Side-chain swaps in a nanobody against a Novosphingobium heme-binding protein

The target, a heme-binding protein from Novosphingobium sp. AAP83: MGSQTMGDAVIALAVARKQTVTVAIVDAGGNLLYFRRMDGTGTGTIPAAIGKAKSALALEAPTQTFSDMASRNLGLALGFLSSDFTILGGGQPIRINGMVVGGIAVSGGAGGEDDLYNNAGLAAIGATLAD

The starting binder, a 124-residue nanobody: QVQLVESGGGLVQAGGSLRLSCAASRRTFGFFNTAWFRQAPGKEREFVAKILAVDDSTTYGDSVKGRFTISRDKGKNTVYLQMDSLKPEDTAVYYCAAISIAKDSTSAEDYHYWGQGTQVTVSS

The two are predicted to dock like this:
């Protein structure tokens, strides 16, 4: 799957931008394949990144879409959270040949830039952000 | 990950009714939009009905509007298609299909998860 290639690309971009982030990558079963929290990134990013990656995998969509939907519907927001799905943006499904094979997420990015970092990871294996 | 199993098909006389079920095997079924499609021999899959997970809003194909009702039971992770006033033209294999809650479509090509299909035969 190339999880180290993806995660290393995220970290390289963060270093180049002089930012600190947490990145998590899970496989098709939701099992952690790659995790890195850069020094200085708050510990709250640990569960956030892992939860975003798992949610994007399970629901096969960017978690920003869940965030947008939840902002318009409190009952749906409570439904996501009660089902252990995040309502935070910054998670992306990993698609290869049209199939979701995992999830990638970044947390701690400035100004909602988590998907910028996700794109760096996905591009490293020839994948793209989901709509 | 999302697995769909249809049931409830069979033989029925014209004017009769059937209820199809589409059961999901995943806890997350409530976060996928579900549609029914049908395919008669030698024809392309035709959109029948869809239901959106966000608000249970429904859309029907023109040929079934007023006769078919799609609904879902969140507690059982099951979507139903109630088919009333059946006609011989409704004879087909009926498929349930699922797409992420983030998407909305009536085109079969946009759906990535499909059941095995259940045969409905309407005799005159």
């Amino acid at each position: 799957m190339g999880s180290q290639t993806m995660g290393d690309a995220v970290i390289a971009l963060a270093v180049a931008r002089k930012q600190t982030v947490t990145v998590a990558i899970v496989d098709a079963g939701g099992n952690l394949l790659y995790f890195r929290r850069m020094d200085g990134t708050g510990t709250g990013t640990i569960p956030a990144a892992i939860g975003k990656a798992k949610s994007a995998l399970a629901l096969e969509a960017p978690t920003q879409t869940f965030s947008d939907m939840a902002s318009r519907n409190l009952g749906l927001a409570l439904g996501f959270l009660s089902s252990d799905f995040t309502i935070l943006g910054g998670g992306q499904p990993i698609r290869i040949n049209g199939m979701v094979v995992g999830g990638i997420a970044v947390s701690g990015g400035a100004g909602g830039e988590d998907d910028l970092y996700n794109n760096a990871g996905l591009a490293a294996i020839g994948a793209t952000l989901a709509d | 990950q999302v697995q769909l199993v249809e049931s409830g098909g069979g033989l029925v006389q014209a004017g009769g009714s059937l209820r199809l079920s589409c059961a999901a095997s995943r806890r997350t079924f409530g976060f996928f939009n579900t549609a029914w499609f049908r395919q008669a021999p030698g024809k392309e899959r035709e959109f029948v009905a869809k239901i959106l997970a966000v608000d249970d809003s429904t859309t029907y194909g023109d040929s079934v509007k007023g006769r078919f009702t799609i609904s879902r039971d969140k507690g059982k992770n099951t979507v139903y298609l109630q088919m009333d006033s059946l006609k011989p033209e409704d004879t087909a294999v009926y498929y349930c299909a699922a797409i992420s809650i983030a998407k909305d479509s009536t085109s079969a090509e946009d759906y990535h998860y499909w059941g095995q299909g259940t045969q409905v035969t309407v005799s005159s």

Residues are numbered sequentially along each chain, without an antibody numbering scheme. The site was largely helical, offering the target's hydrophobic L59, F66, M69, L76 and F80 alongside T65 and R72. Loops contributed E60, A61, N73 and F85, and a strand supplied R95. The nanobody approached with all three of its binding loops, CDR1, CDR2 and CDR3.

Every structure and every effect on binding described here was computed, and none was measured. Each mutant carried one swap and was compared with the reference, the best design up to that point. The starting binder was the first reference, and a swap was carried forward only if it improved on the reference.

1. H112R replaced a CDR3 histidine that only grazed the target's R95. The predicted comparison with the reference came out even. The arginine brushed the target's G98 instead, and trading one marginal contact for another probably mattered little.

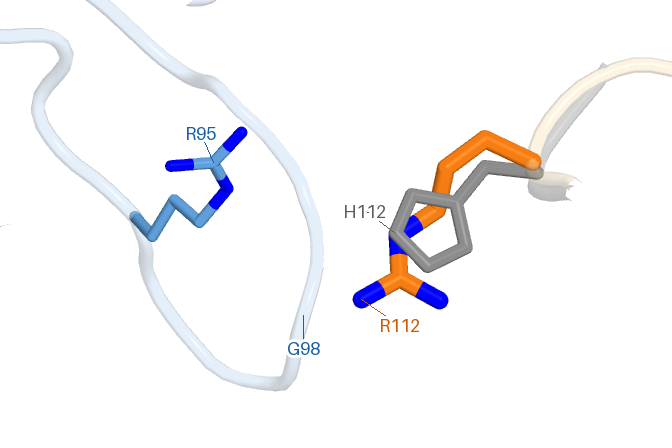
H112R near the target's R95 and G98, with the old side chain in gray, the new one in orange and target residues in blue. Here and below, any dashes link polar atoms that lie close in one sampled model; the text follows the consensus of the predictions, so the two can differ.

2. S100N altered a CDR3 serine that hydrogen-bonded to the backbone of the target's L59. Once the swap was made, the modelled interaction was about as good as before. The mutant could not be placed reliably, however, so whether asparagine took over the hydrogen bond remained unknown.

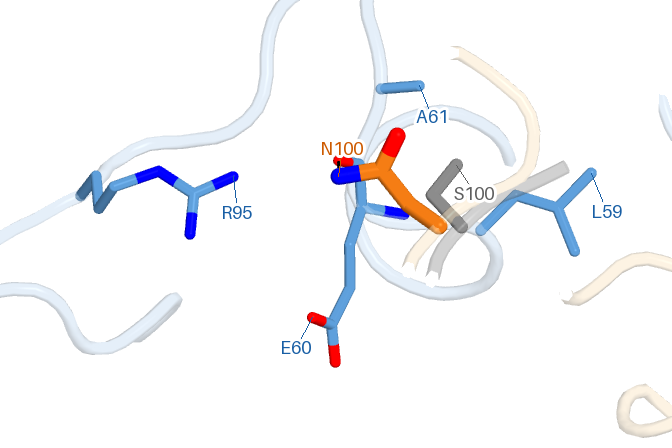
S100N beside the target's L59, E60, A61 and R95.

3. F31V shrank a CDR1 phenylalanine that lay against the target's L59, G79, F80, S83 and F85. In this binder, the swap reduced predicted binding. No dependable pose emerged, but valine was probably too short to cover the broad, mostly nonpolar patch that the ring had spanned.

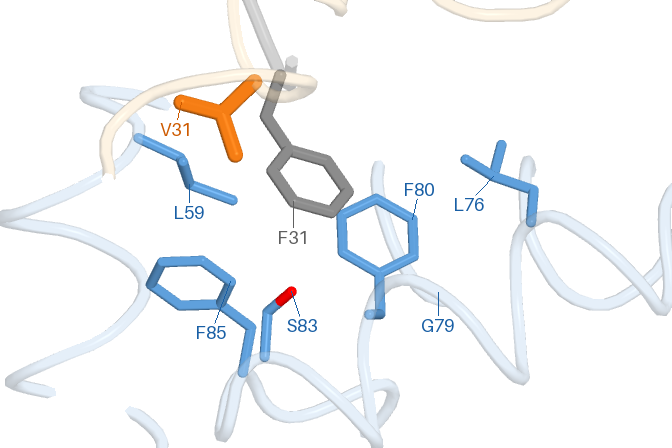
F31V laid onto the earlier design's pose, among the target's L59, L76, G79, F80, S83 and F85.

4. I101Q put a polar amide in place of a CDR3 isoleucine resting on the target's M69. The mutant was expected to fall short of the reference in binding. Its position on the target was uncertain. A plausible reason for the loss was that glutamine gives up hydrogen bonds to water when buried, and this greasy surface offered little in return.

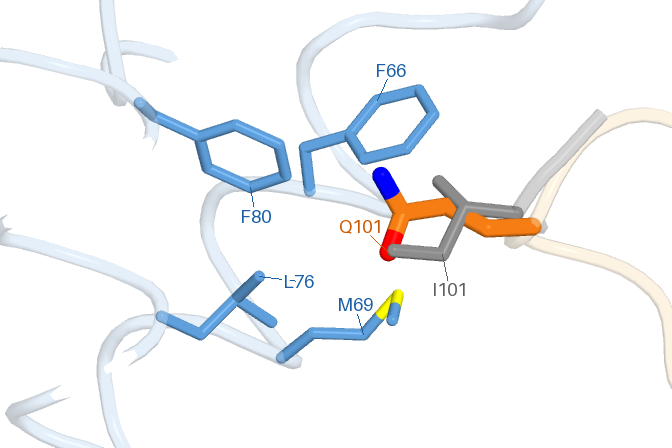
I101Q with the target's F66, M69, L76 and F80.

5. I101L exchanged the same isoleucine, with its contact to the target's M69, for an isomer. Against the reference, this was predicted to leave binding essentially unchanged. Leucine reached the target's T65, M69 and F80, while the binder's S100 lost its hydrogen bond, so gain and loss may have cancelled. Together with the glutamine result, this suggested that hydrophobicity mattered more here than exact shape.

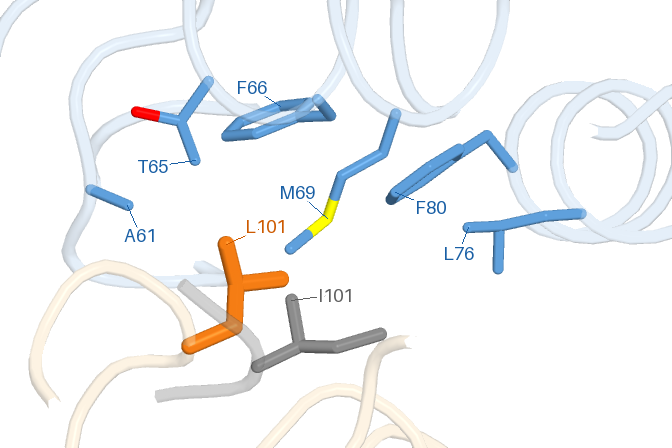
I101L with the target's A61, T65, F66, M69, L76 and F80.

6. S100K placed a long, positively charged side chain where the binder's serine bonded to the target's L59 backbone. Computed binding after the swap was weaker, and the model settled on no clear pose. Since asparagine had been tolerated, lysine's length or charge was the likely problem, despite the target's acidic E60 nearby.

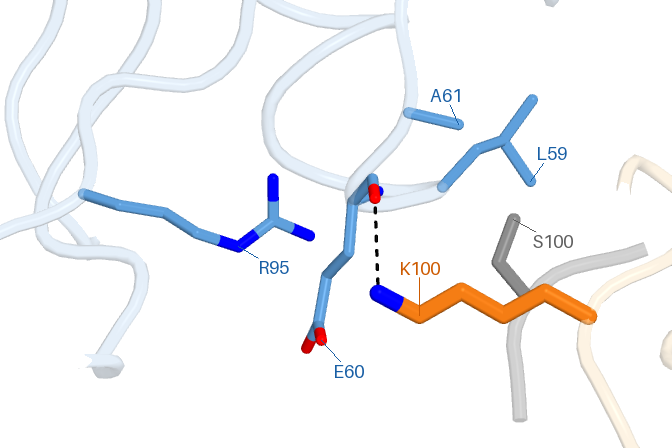
S100K beside the target's L59, E60, A61 and R95.

7. V54F enlarged a CDR2 valine whose only partner was the target's M69. The predicted comparison favored the mutant, which became the reference. Phenylalanine kept M69 and added the target's R72, N73 and L76, while its backbone formed a hydrogen bond to N73. The ring probably filled space that valine could not reach, since a flat aromatic face can lie against methionine, leucine and the long stem of an arginine.

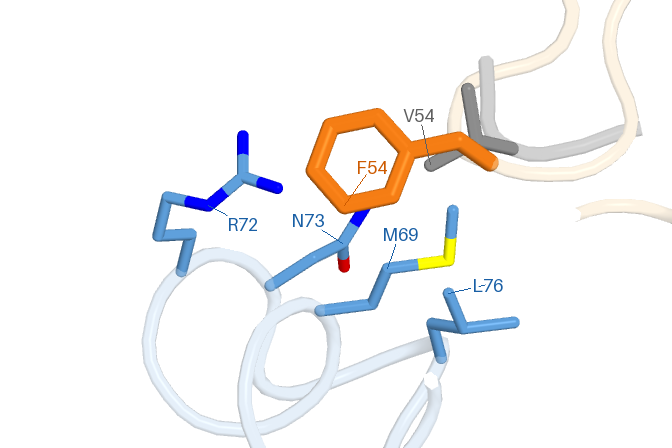
V54F with the target's M69, R72, N73 and L76.

8. F32M substituted a flexible side chain for a CDR1 ring that leaned on the target's L59. With this swap made, the predicted interaction was preserved. Methionine held no lasting contact with the target, suggesting that the ring's contact with L59 had contributed little.

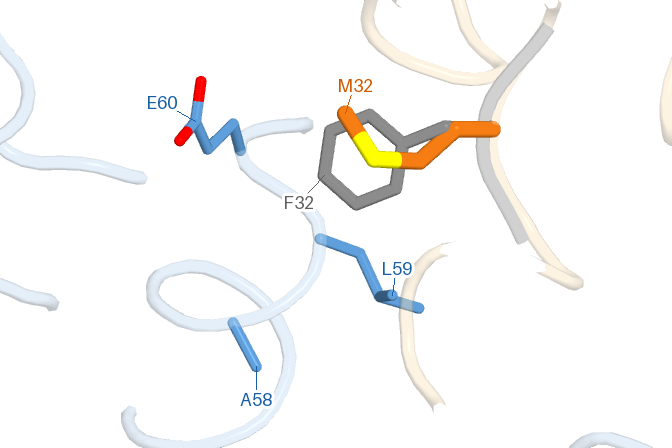
F32M near the target's A58, L59 and E60.

9. S107Y changed a CDR3 serine that made no consistent contact with the target. The swap did not appreciably alter modelled binding. Tyrosine found no partner either, presumably because the position lay too far from the target for extra size to help.

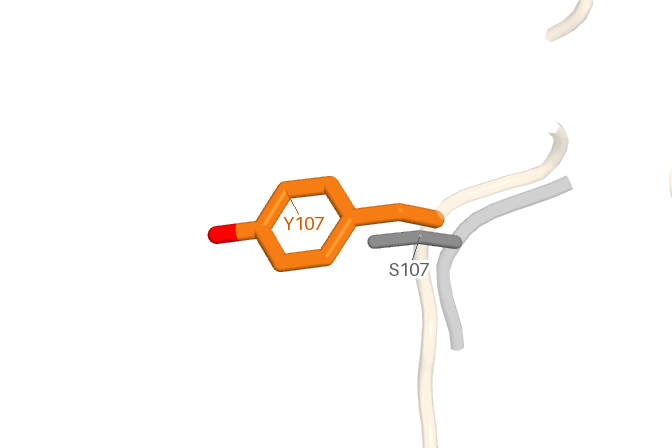
S107Y, with no target residue close enough to be drawn.

10. D55H replaced a CDR2 aspartate that lightly touched the target's N73. Given this swap, the mutant was expected to bind less well than the reference. It lacked a trustworthy pose, and so faint an original contact did not explain the loss. The aspartate may have helped shape the loop bearing the binder's F54.

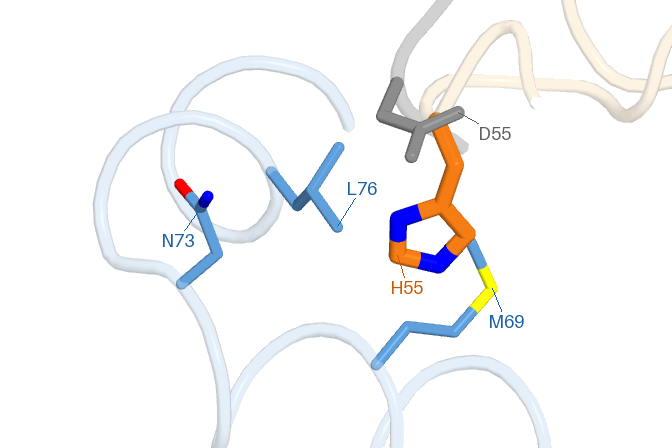
D55H near the target's M69, N73 and L76.

11. F54L exchanged the CDR2 ring, which contacted the target's M69, R72, N73 and L76, for an aliphatic side chain. This was predicted to make a poorer binder than the reference, and the mutant's placement was unresolved. With both valine and leucine trailing phenylalanine, hydrophobicity alone seemed insufficient, and the ring's reach or flatness was probably what counted.

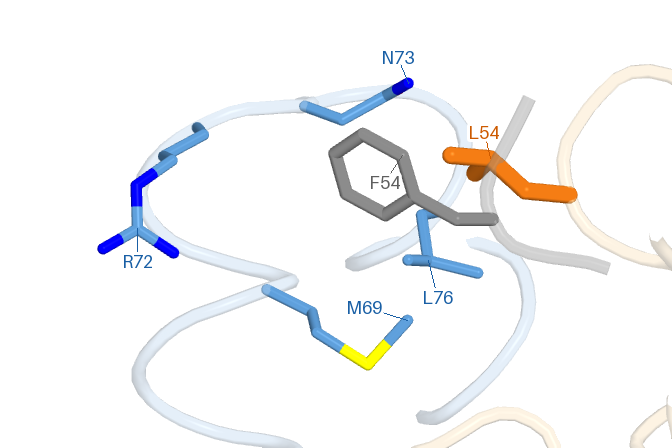
F54L with the target's M69, R72, N73 and L76.

12. F32Y added a hydroxyl to the CDR1 phenylalanine next to the target's L59. Predicted binding afterward was weaker, with no convincing pose to inspect. Methionine had been accepted here, so the position did not seem to need a ring. More likely, the hydroxyl was crowded or buried without a hydrogen-bonding partner.

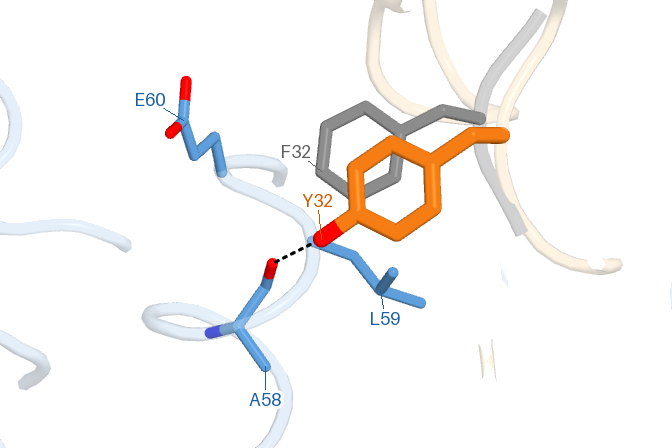
F32Y near the target's A58, L59 and E60.

13. T34A trimmed a CDR1 threonine that had no persistent contact with the target. In the computed comparison the mutant came out ahead, and it became the reference, carrying both V54F and T34A. Alanine did not engage the target either, but the binder's F32 now rested against the target's E60. The benefit was probably indirect, with the smaller side chain letting neighboring residues settle differently.

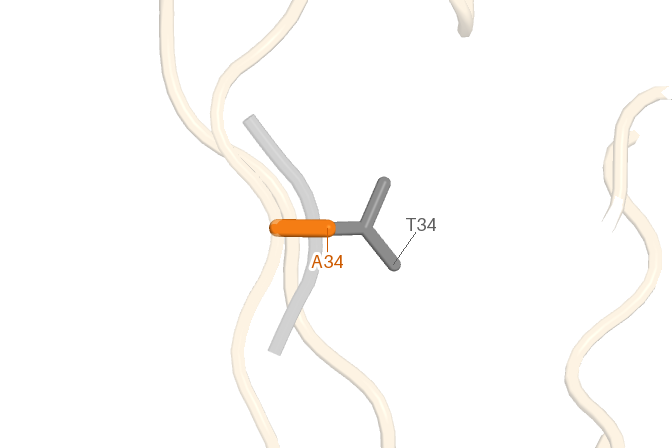
T34A, with no target residue near enough to be shown.

14. H112R was tried again in this newer background, where the CDR3 histidine still only skimmed the target's R95. Once the swap was made, the modelled interaction stayed level with the reference. This time arginine hydrogen-bonded to the backbone of the target's G98. An exposed bond at the rim competes with water, which may be why it brought no clear gain.

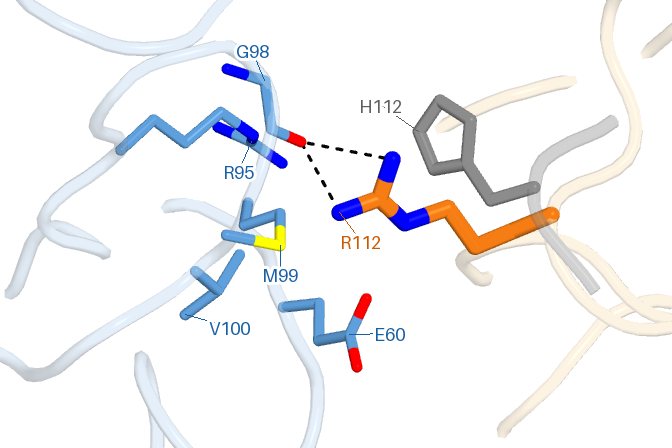
H112R with the target's E60, R95, G98, M99 and V100.

15. Y113H changed a CDR3 tyrosine that both packed against and hydrogen-bonded to the target's E60. In this binder, the swap boosted predicted binding, and the mutant became the reference. Histidine made the same two kinds of contact, so the contacts alone did not account for the gain. Its smaller ring may have met the carboxylate at a better distance or angle.

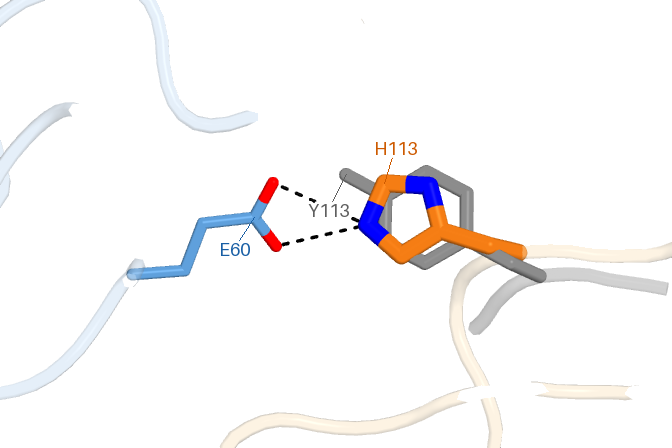
Y113H beside the target's E60.

16. A102I enlarged a CDR3 alanine that sat on the target's T65. The mutant was expected to surpass the reference in binding, and it took over that role. Isoleucine covered the target's A61 as well as T65. CDR1 contacts shifted too: the binder's F31 gained the target's F66 and left S83 and F85, while the binder's T28 left the target's L59. Better filling near A61 may have reseated the nanobody, bringing its F31 toward the hydrophobic center of the site.

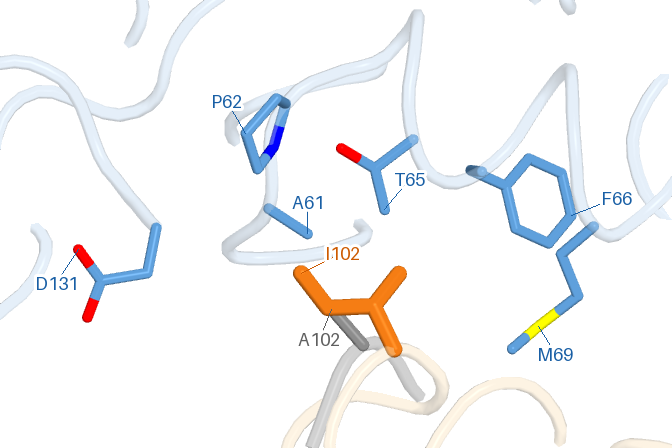
A102I with the target's A61, P62, T65, F66, M69 and D131.

17. I102L moved the branch point of the CDR3 side chain that lay on the target's A61 and T65. Against the reference, this was predicted to make a far poorer binder. Leucine kept only T65. The binder's F31 lost the target's F66 and returned to F85, and the binder's S100 lost its hydrogen bond, although its T28 and F32 regained the target's L59. Isoleucine branches close to the backbone and leucine one carbon farther out, so leucine probably fitted this spot badly enough to disturb the wider interface.

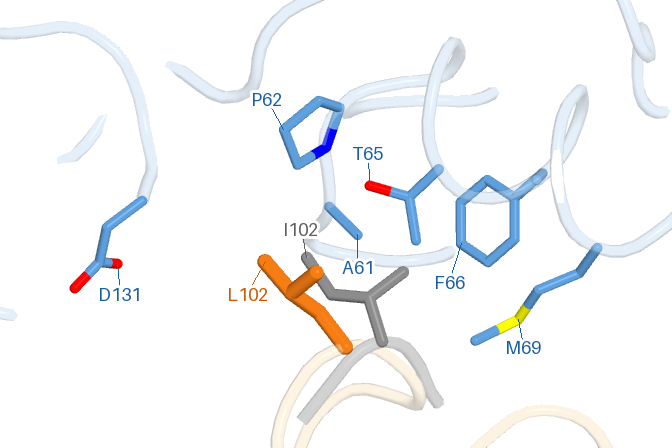
I102L with the target's A61, P62, T65, F66, M69 and D131.

The best design overall was the one from mutant 16, combining T34A, V54F, A102I and Y113H. It was predicted to bind far better than the starting nanobody, although its modelled interface was only moderately confident.

Its sequence: QVQLVESGGGLVQAGGSLRLSCAASRRTFGFFNAAWFRQAPGKEREFVAKILAFDDSTTYGDSVKGRFTISRDKGKNTVYLQMDSLKPEDTAVYYCAAISIIKDSTSAEDYHHWGQGTQVTVSS

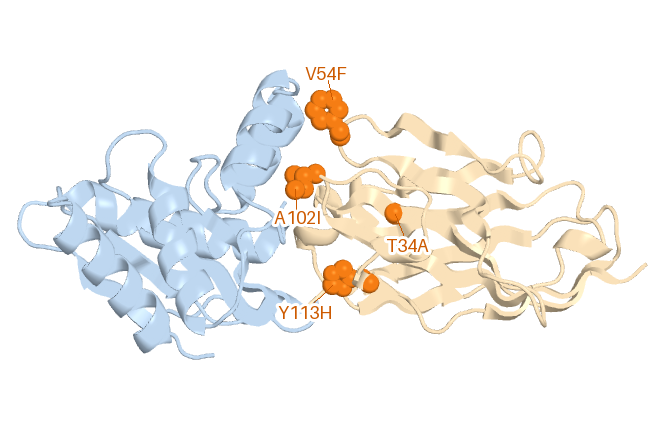
The whole final complex, with the target in pale blue, the binder in pale orange and the side chains that differ from the start as orange spheres.

The predictions favored a binder that covered the target's hydrophobic helical surface with well-fitted nonpolar side chains. They favored phenylalanine at binder position 31, against the target's L59, F66, L76 and F80, and another at 54, against the target's M69, R72, N73 and L76. Binder position 101, over the target's F66, M69 and L76, accepted isoleucine or leucine, whereas 102, over the target's A61 and T65, specifically preferred isoleucine.

Around this core, the predictions favored histidine at binder position 113 to pair with the target's E60, a compact polar residue at 100 beside the target's L59 backbone, a nonpolar residue at 32 and alanine at 34. The swaps tried at binder positions 107 and 112 offered nothing. The changes to avoid were smaller aliphatic residues at 31 or 54, glutamine at 101, lysine at 100, tyrosine at 32, histidine in place of the binder's D55 and, especially, leucine at 102.